# Shaping a minibinder against a polyketide cyclase

The target is a polyketide cyclase from Streptomycetaceae, possibly one domain of the full protein. Its site is a largely hydrophobic helical stretch, bordered by strands and loops that carry lysine and arginine.

Target sequence: MVNVSRQFTVATPMPVIIEYLKDFSRTEEWDPGTKSCTRIGSGAVEVGARWRNVSVFRGKETELTYRLVDLAANRVVFVGENKSVTTSDDISLAPAPGGTEVTYRAVLDFKGPLKLVAPFLGREFERLADEVEKQLPRILEELPGAAG

Starting binder, 94 residues in four helices: DEMERMAGMSREELAELLRREMEEFEDAAEFLEQLKENLEELLEEERAEERRRRQPRRYRGLSEEEIEEILEVFIDVMEELIEREKERMRRRRQ

In silico complex, binder last:
Amino acid sequence: MVNVSRQFTVATPMPVIIEYLKDFSRTEEWDPGTKSCTRIGSGAVEVGARWRNVSVFRGKETELTYRLVDLAANRVVFVGENKSVTTSDDISLAPAPGGTEVTYRAVLDFKGPLKLVAPFLGREFERLADEVEKQLPRILEELPGAAG
Amino acid sequence: DEMERMAGMSREELAELLRREMEEFEDAAEFLEQLKENLEELLEEERAEERRRRQPRRYRGLSEEEIEEILEVFIDVMEELIEREKERMRRRRQ
Repeated sequence: MVNVSRQFTVATPMPVIIEYLKDFSRTEEWDPGTKSCTRIGSGAVEVGARWRNVSVFRGKETELTYRLVDLAANRVVFVGENKSVTTSDDISLAPAPGGTEVTYRAVLDFKGPLKLVAPFLGREFERLADEVEKQLPRILEELPGAAG
Repeated sequence: DEMERMAGMSREELAELLRREMEEFEDAAEFLEQLKENLEELLEEERAEERRRRQPRRYRGLSEEEIEEILEVFIDVMEELIEREKERMRRRRQ
């Protein structure tokens, strides 16, 4: 099991952040590992919404199906899965001086022989998380309504 | 924690651990080849980083040497399993 976590503060109001992050297709904008992320189905984004995510890791593409499993005023949680891995992306918000504190937690639970190998990939996952911590705050503060 | 357990194992114990995981995993020769390639790339990256660095580095409680030994055992086992699977497929087609 691989765990990464990052925490940062942005000026952006919580409702603006949640509205942006609940749409997992937006990962194309802030997640360096995502090549494409396309909604499966249609309608409002609510718990049960799904996306086809094509990620690139170490130069290789892998596809996961993601599902929104928790959506609240202060939290969004996505679970991704394919034959090799189950992932969890858990983003929670709290009030902070000058804005909103964002905590991003990713858990990757690899299956079969990858359970033994994946811990050795931790440095690569930490590098990806560093890039998220760099890109996501910038994007959130540039959103319409961020200065509310 | 899993890495710490593996660092305490002999080469034979590590090989048996990987074989056990492989036996219960639905796989095709292509998946095994891809996994082996990923391990080889990881090992090369570890060795390249070690060559650039003058100070010993530990990762999750393991030395660079311990990490490399585990990866080498895994690669050897993967190669063995891939060759066995390819031999089985050839025999079934004849």

All structures and binding effects here are computed, not measured. Each trial alters the binder and is compared with the baseline, the best design so far.

## Trial 1

Swap in A28->D and the design is predicted to bind more strongly, becoming the baseline. Neither side chain at this loop position steadily touches the target, and binder L18 and L35 lose their packing on target P113. The contacts do not explain the gain.

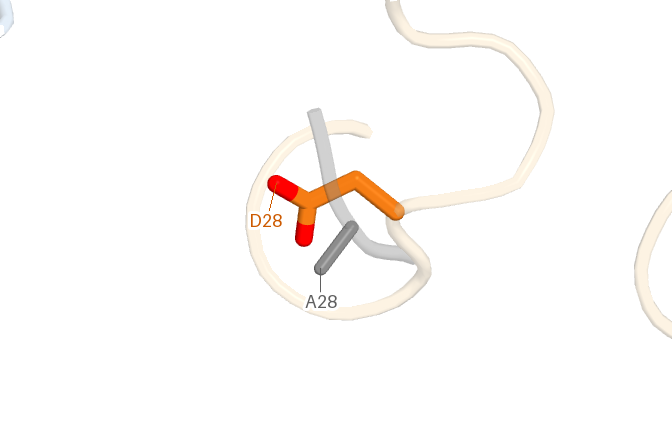
A28->D with no target residue near enough to draw; close-ups show old side chains gray, new ones orange and target residues blue. In every panel, a dashed line is a polar contact in that particular model; a bond that most other predictions lack is treated as absent in the text.

## Trial 2

The model suggests that R58->E leaves affinity about where it was, so the baseline stays. This binder loop position makes no lasting target contact with either charge.

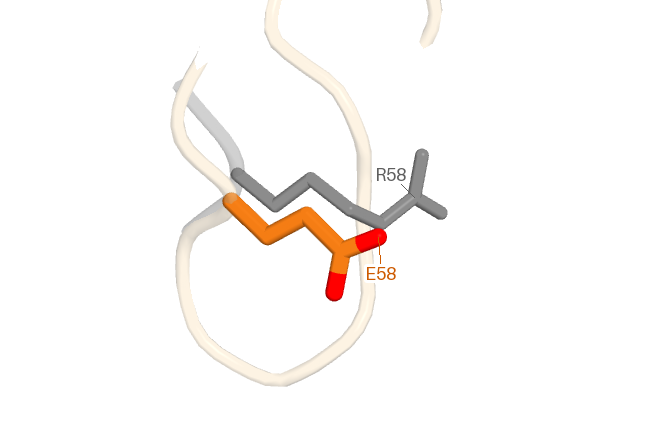
R58->E, with no target residue close enough to draw.

## Trial 3

Computed for E2->A/L42->D/L71->Q/F74->M: much weaker binding, in a shifted pose. In helix 3, L42 packs on target R58, F120 and L121; aspartate forms salt bridges with target R58 and R123 but gives up L121. Binder Q71 sets a polar amide against target F120. Polar groups may suit this hydrophobic patch poorly, though no change is isolated.

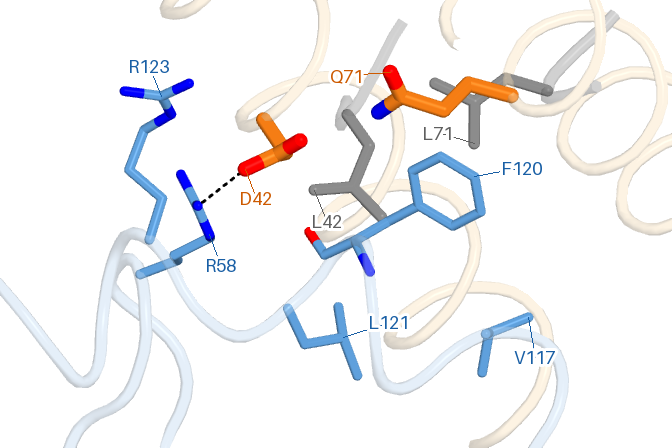
L42->D and L71->Q with target R58, V117, F120, L121 and R123.

## Trial 4

Our calculations indicate that L17->A/E21->L/Y59->F/I70->L strongly disfavors complex formation. No reliable pose emerges, so only the old contacts can guide us. Alanine shortens a side chain resting on target L116, leucine cannot keep E21's salt bridge to target K115, and phenylalanine lacks the hydroxyl with which Y59 can hydrogen-bond to the backbone of target P119.

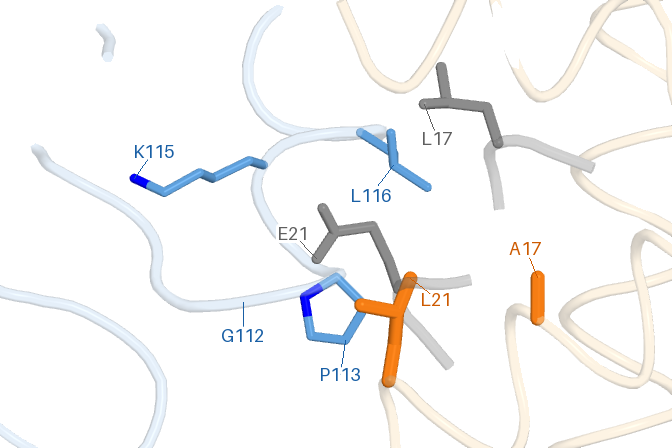
E21->L and L17->A with target G112, P113, K115 and L116.

## Trial 5

Swap in R5->Y/E21->D/F25->M/E41->D and predicted binding falls sharply, with no dependable placement of the binder. In the baseline, E21 pairs with target K115, E41 pairs with target R58 and K60, and F25 lies on target P113. Aspartate keeps the charge but may lack the reach, although any of the changes could be responsible.

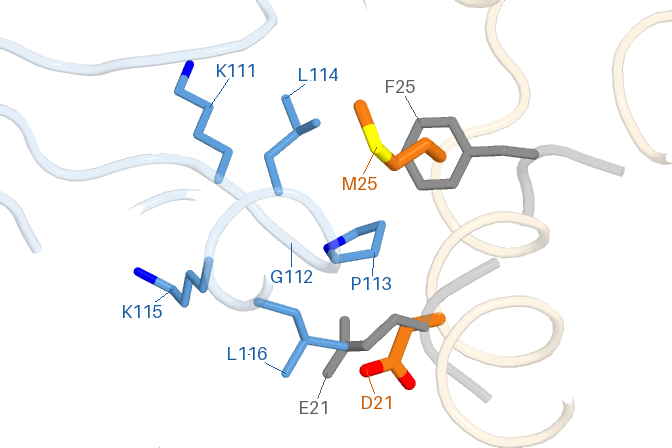
E21->D and F25->M with target K111 through L116.

## Trial 6

The model suggests that L35->N leaves affinity essentially unchanged, and it is not kept. The helix 3 leucine only grazes target P113, L114 and V117, while asparagine settles against P113. Such a marginal contact apparently does not require a hydrophobic side chain.

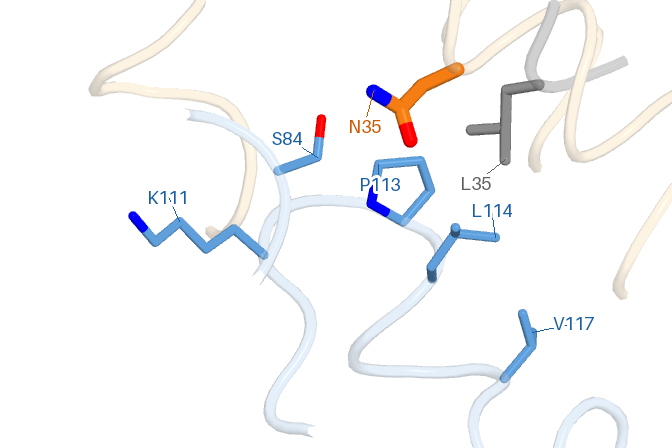
L35->N with target S84, K111, P113, L114 and V117.

## Trial 7

Computed for F25->L/E45->R/R60->E/F74->M: far weaker binding and a displaced binder. Reversing the charge at 45 turns a salt bridge with target R58 into a like-charge encounter, a plausible cost. Position 74 moves from target L116 to P113, position 25 moves from target P113 to K83, and binder M3 and M6 leave target F120.

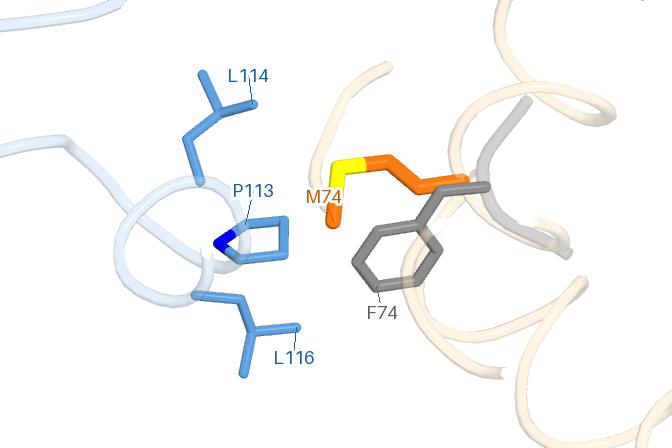
F74->M with target P113, L114 and L116, the old binder laid onto the new pose.

## Trial 8

Our calculations indicate that E24->P/L35->N/E41->L/E46->F favors complex formation, and this becomes the baseline. In helix 3, F46 trades a salt bridge with target R123 for packing on target F120, while L41 forfeits the bridges to target R58 and K60. Binder N35 meets target P113, and P24 has no steady contact. The aromatic pairing may help, but the credit cannot be divided.

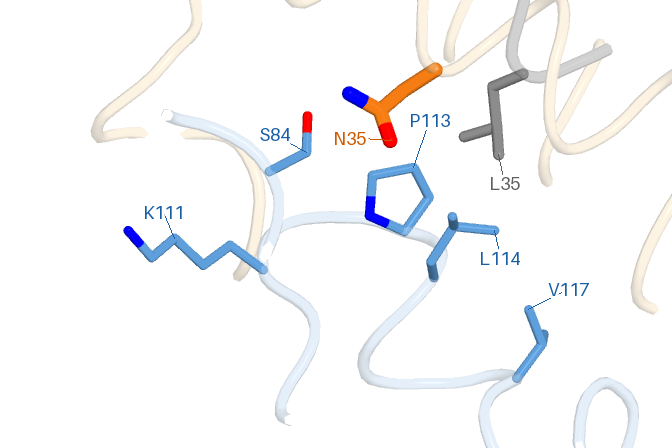
L35->N with target S84, K111, P113, L114 and V117.

## Trial 9

Swap in F25->Y and the design is expected to bind much like the baseline, which stands. Either ring only brushes target K111 and G112 from this binder loop, and the added hydroxyl finds no partner on the target.

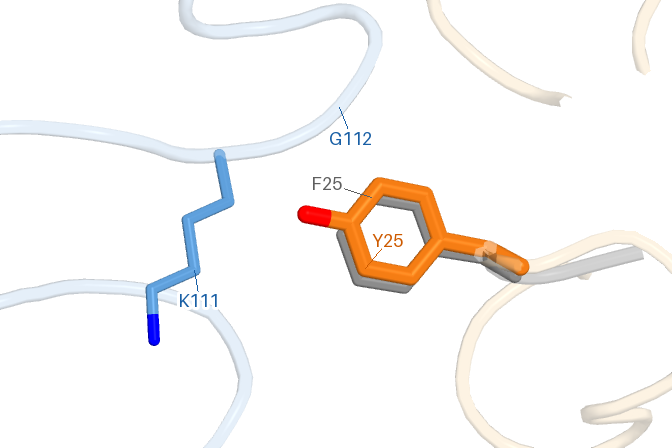
F25->Y with target K111 and G112.

## Trial 10

The model suggests that E21->L leaves affinity lower than before. The helix 2 glutamate both lies against target K115 and pairs with its charge. Leucine packs on target L116 instead, while binder L18 loses its own contact there. The hydrophobic contact seems not to repay the missing salt bridge.

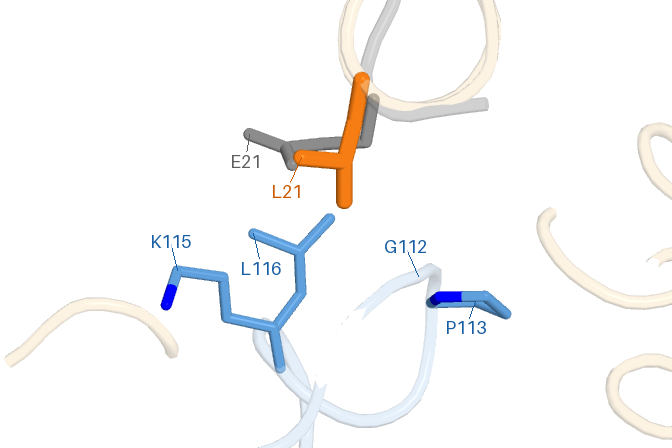
E21->L with target G112, P113, K115 and L116.

## Trial 11

Computed for E21->D/N35->L/L41->D/F46->E: much weaker binding, without a trustworthy pose. The set shortens the acid that pairs with target K115 and removes the ring that packs on target F120. Either could matter, but their effects cannot be separated from those at binder positions 35 and 41.

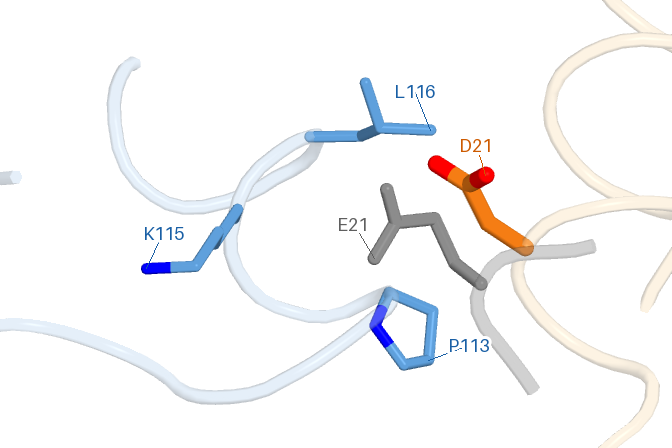
E21->D with target P113, K115 and L116.

## Trial 12

Our calculations indicate that E21->D/N38->Y/Y59->R/F74->L heavily disfavors complex formation. Binder D21 no longer bridges to target K115. R59 loses the hydrogen bond to the backbone of target P119 and brings positive charge near target R123, while the smaller L74 lets go of target L116 and only skims V117. These losses probably outweigh Y38's new packing on target F57 and hydrogen bond to target T62.

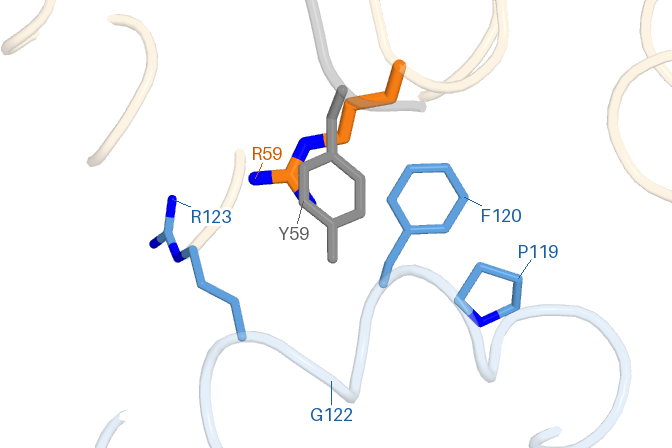
Y59->R with target P119, F120, G122 and R123.

## Trial 13

Swap in L18->Y/M22->L/E37->D/L71->M and the predicted result is a far weaker binder whose position is uncertain. In the baseline, L18 and M22 of helix 2 cover target G112, P113 and L116, E37 pairs with target K60, and L71 touches target V117. A bulky tyrosine might crowd the helix 2 contact, but the cause is unresolved.

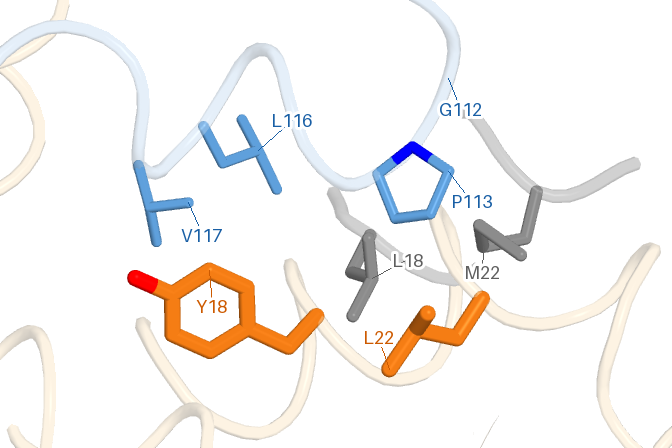
L18->Y and M22->L with target G112, P113, L116 and V117.

## Trial 14

The model suggests that R58->E, now on the newer baseline, again leaves affinity about the same. Neither residue engages the target steadily, and the change is not kept.

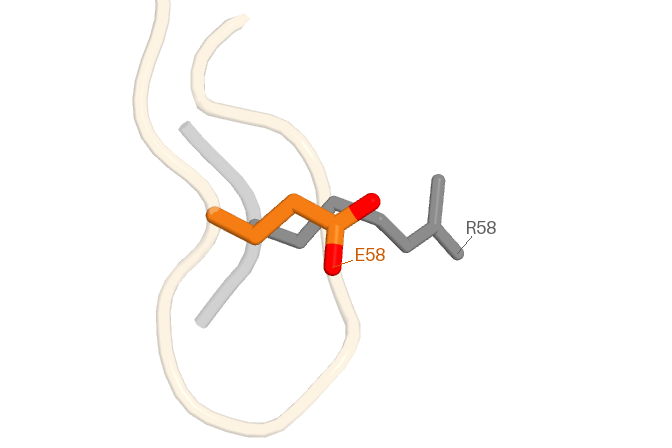
R58->E, with no target residue within drawing range.

## Trial 15

Computed for E30->D: practically unaltered binding, so the baseline holds. The helix 3 glutamate hardly reaches target K83, and the shorter aspartate makes no steady contact. There seems to be little here to lose.

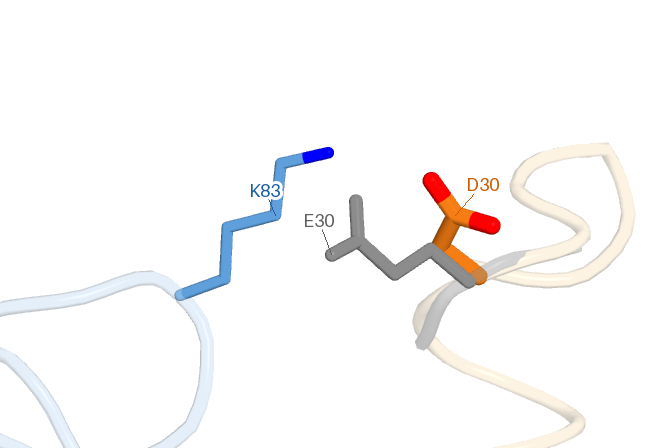
E30->D with target K83.

## Trial 16

Our calculations indicate that E21->Y/M22->S/E37->Y/F74->K strongly disfavors complex formation, and no convincing pose results. The tyrosines remove the charges paired with target K115 and K60. Serine shrinks the side chain covering target G112 and P113, and lysine puts a charge where F74 meets target L116 and V117. Each is a plausible liability.

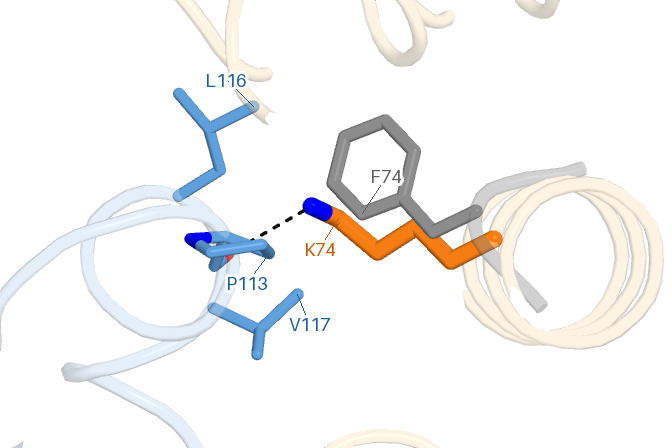
F74->K with target P113, L116 and V117.

## Trial 17

Swap in E2->Y/N38->I/L41->E/E66->Q and the design is predicted to bind more tightly, becoming the baseline. Helix 1 gains packing from Y2 onto target K115 and L116. Binder I38 offers target L114 a hydrophobic partner in place of an amide, and the restored E41 pairs with target R58. Q66 has no steady contact, while binder E30 now bridges to target K83. No single change can claim the gain.

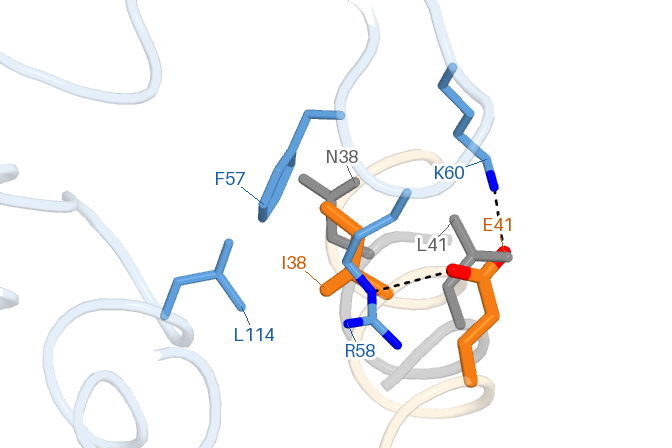
N38->I and L41->E with target F57, R58, K60 and L114.

## The final design

The best design comes from trial 17 and is predicted to bind far better than the start, with a confidently modelled interface. It carries E2->Y/E24->P/A28->D/L35->N/N38->I/E46->F/E66->Q, with position 41 back at glutamate.

Final sequence: DYMERMAGMSREELAELLRREMEPFEDDAEFLEQNKEILEELLEEFRAEERRRRQPRRYRGLSEEQIEEILEVFIDVMEELIEREKERMRRRRQ

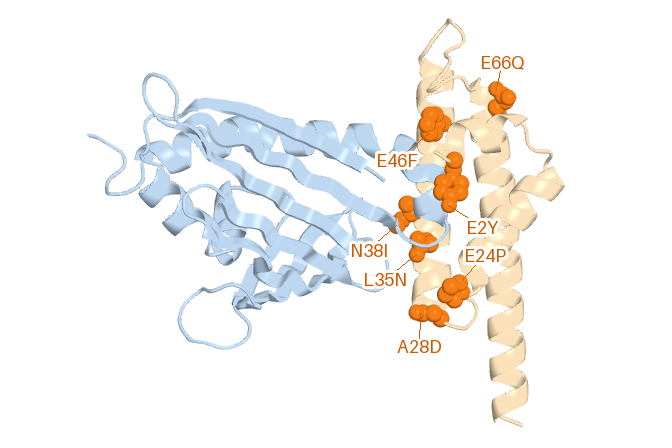
The final complex, with the target pale blue, the binder pale orange and side chains that differ from the start as orange spheres.

## What this target wants

The predictions favor hydrophobic and aromatic cover over the target's helical stretch. Binder L17, L18, M22, F31 and F74 cover target P113, L116 and V117, with Y2 on L116 and I38 on L114. Binder M3, F46 and I67 meet target F120, L42 meets target L121, and Y59 adds a hydrogen bond to the backbone of target P119.

Around this patch, they favor acids facing the target's positive charges: binder E21 to K115, E37 to K60, E41 and E45 to R58, E49 to R123, and D28 and E30 to K83. E21 has the clearest support, since leucine alone lowers predicted affinity and every set replacing it fares badly. Not every bridge is essential, as trial 8 improves while giving some up. Binder positions 25, 30, 35 and 58 tolerate the single changes tried.

The predictions argue against shortening E21, placing positive charge near target R58 or R123, making L42 polar, and replacing Y59 or F74. These warnings come from combined changes, so each remains an inference.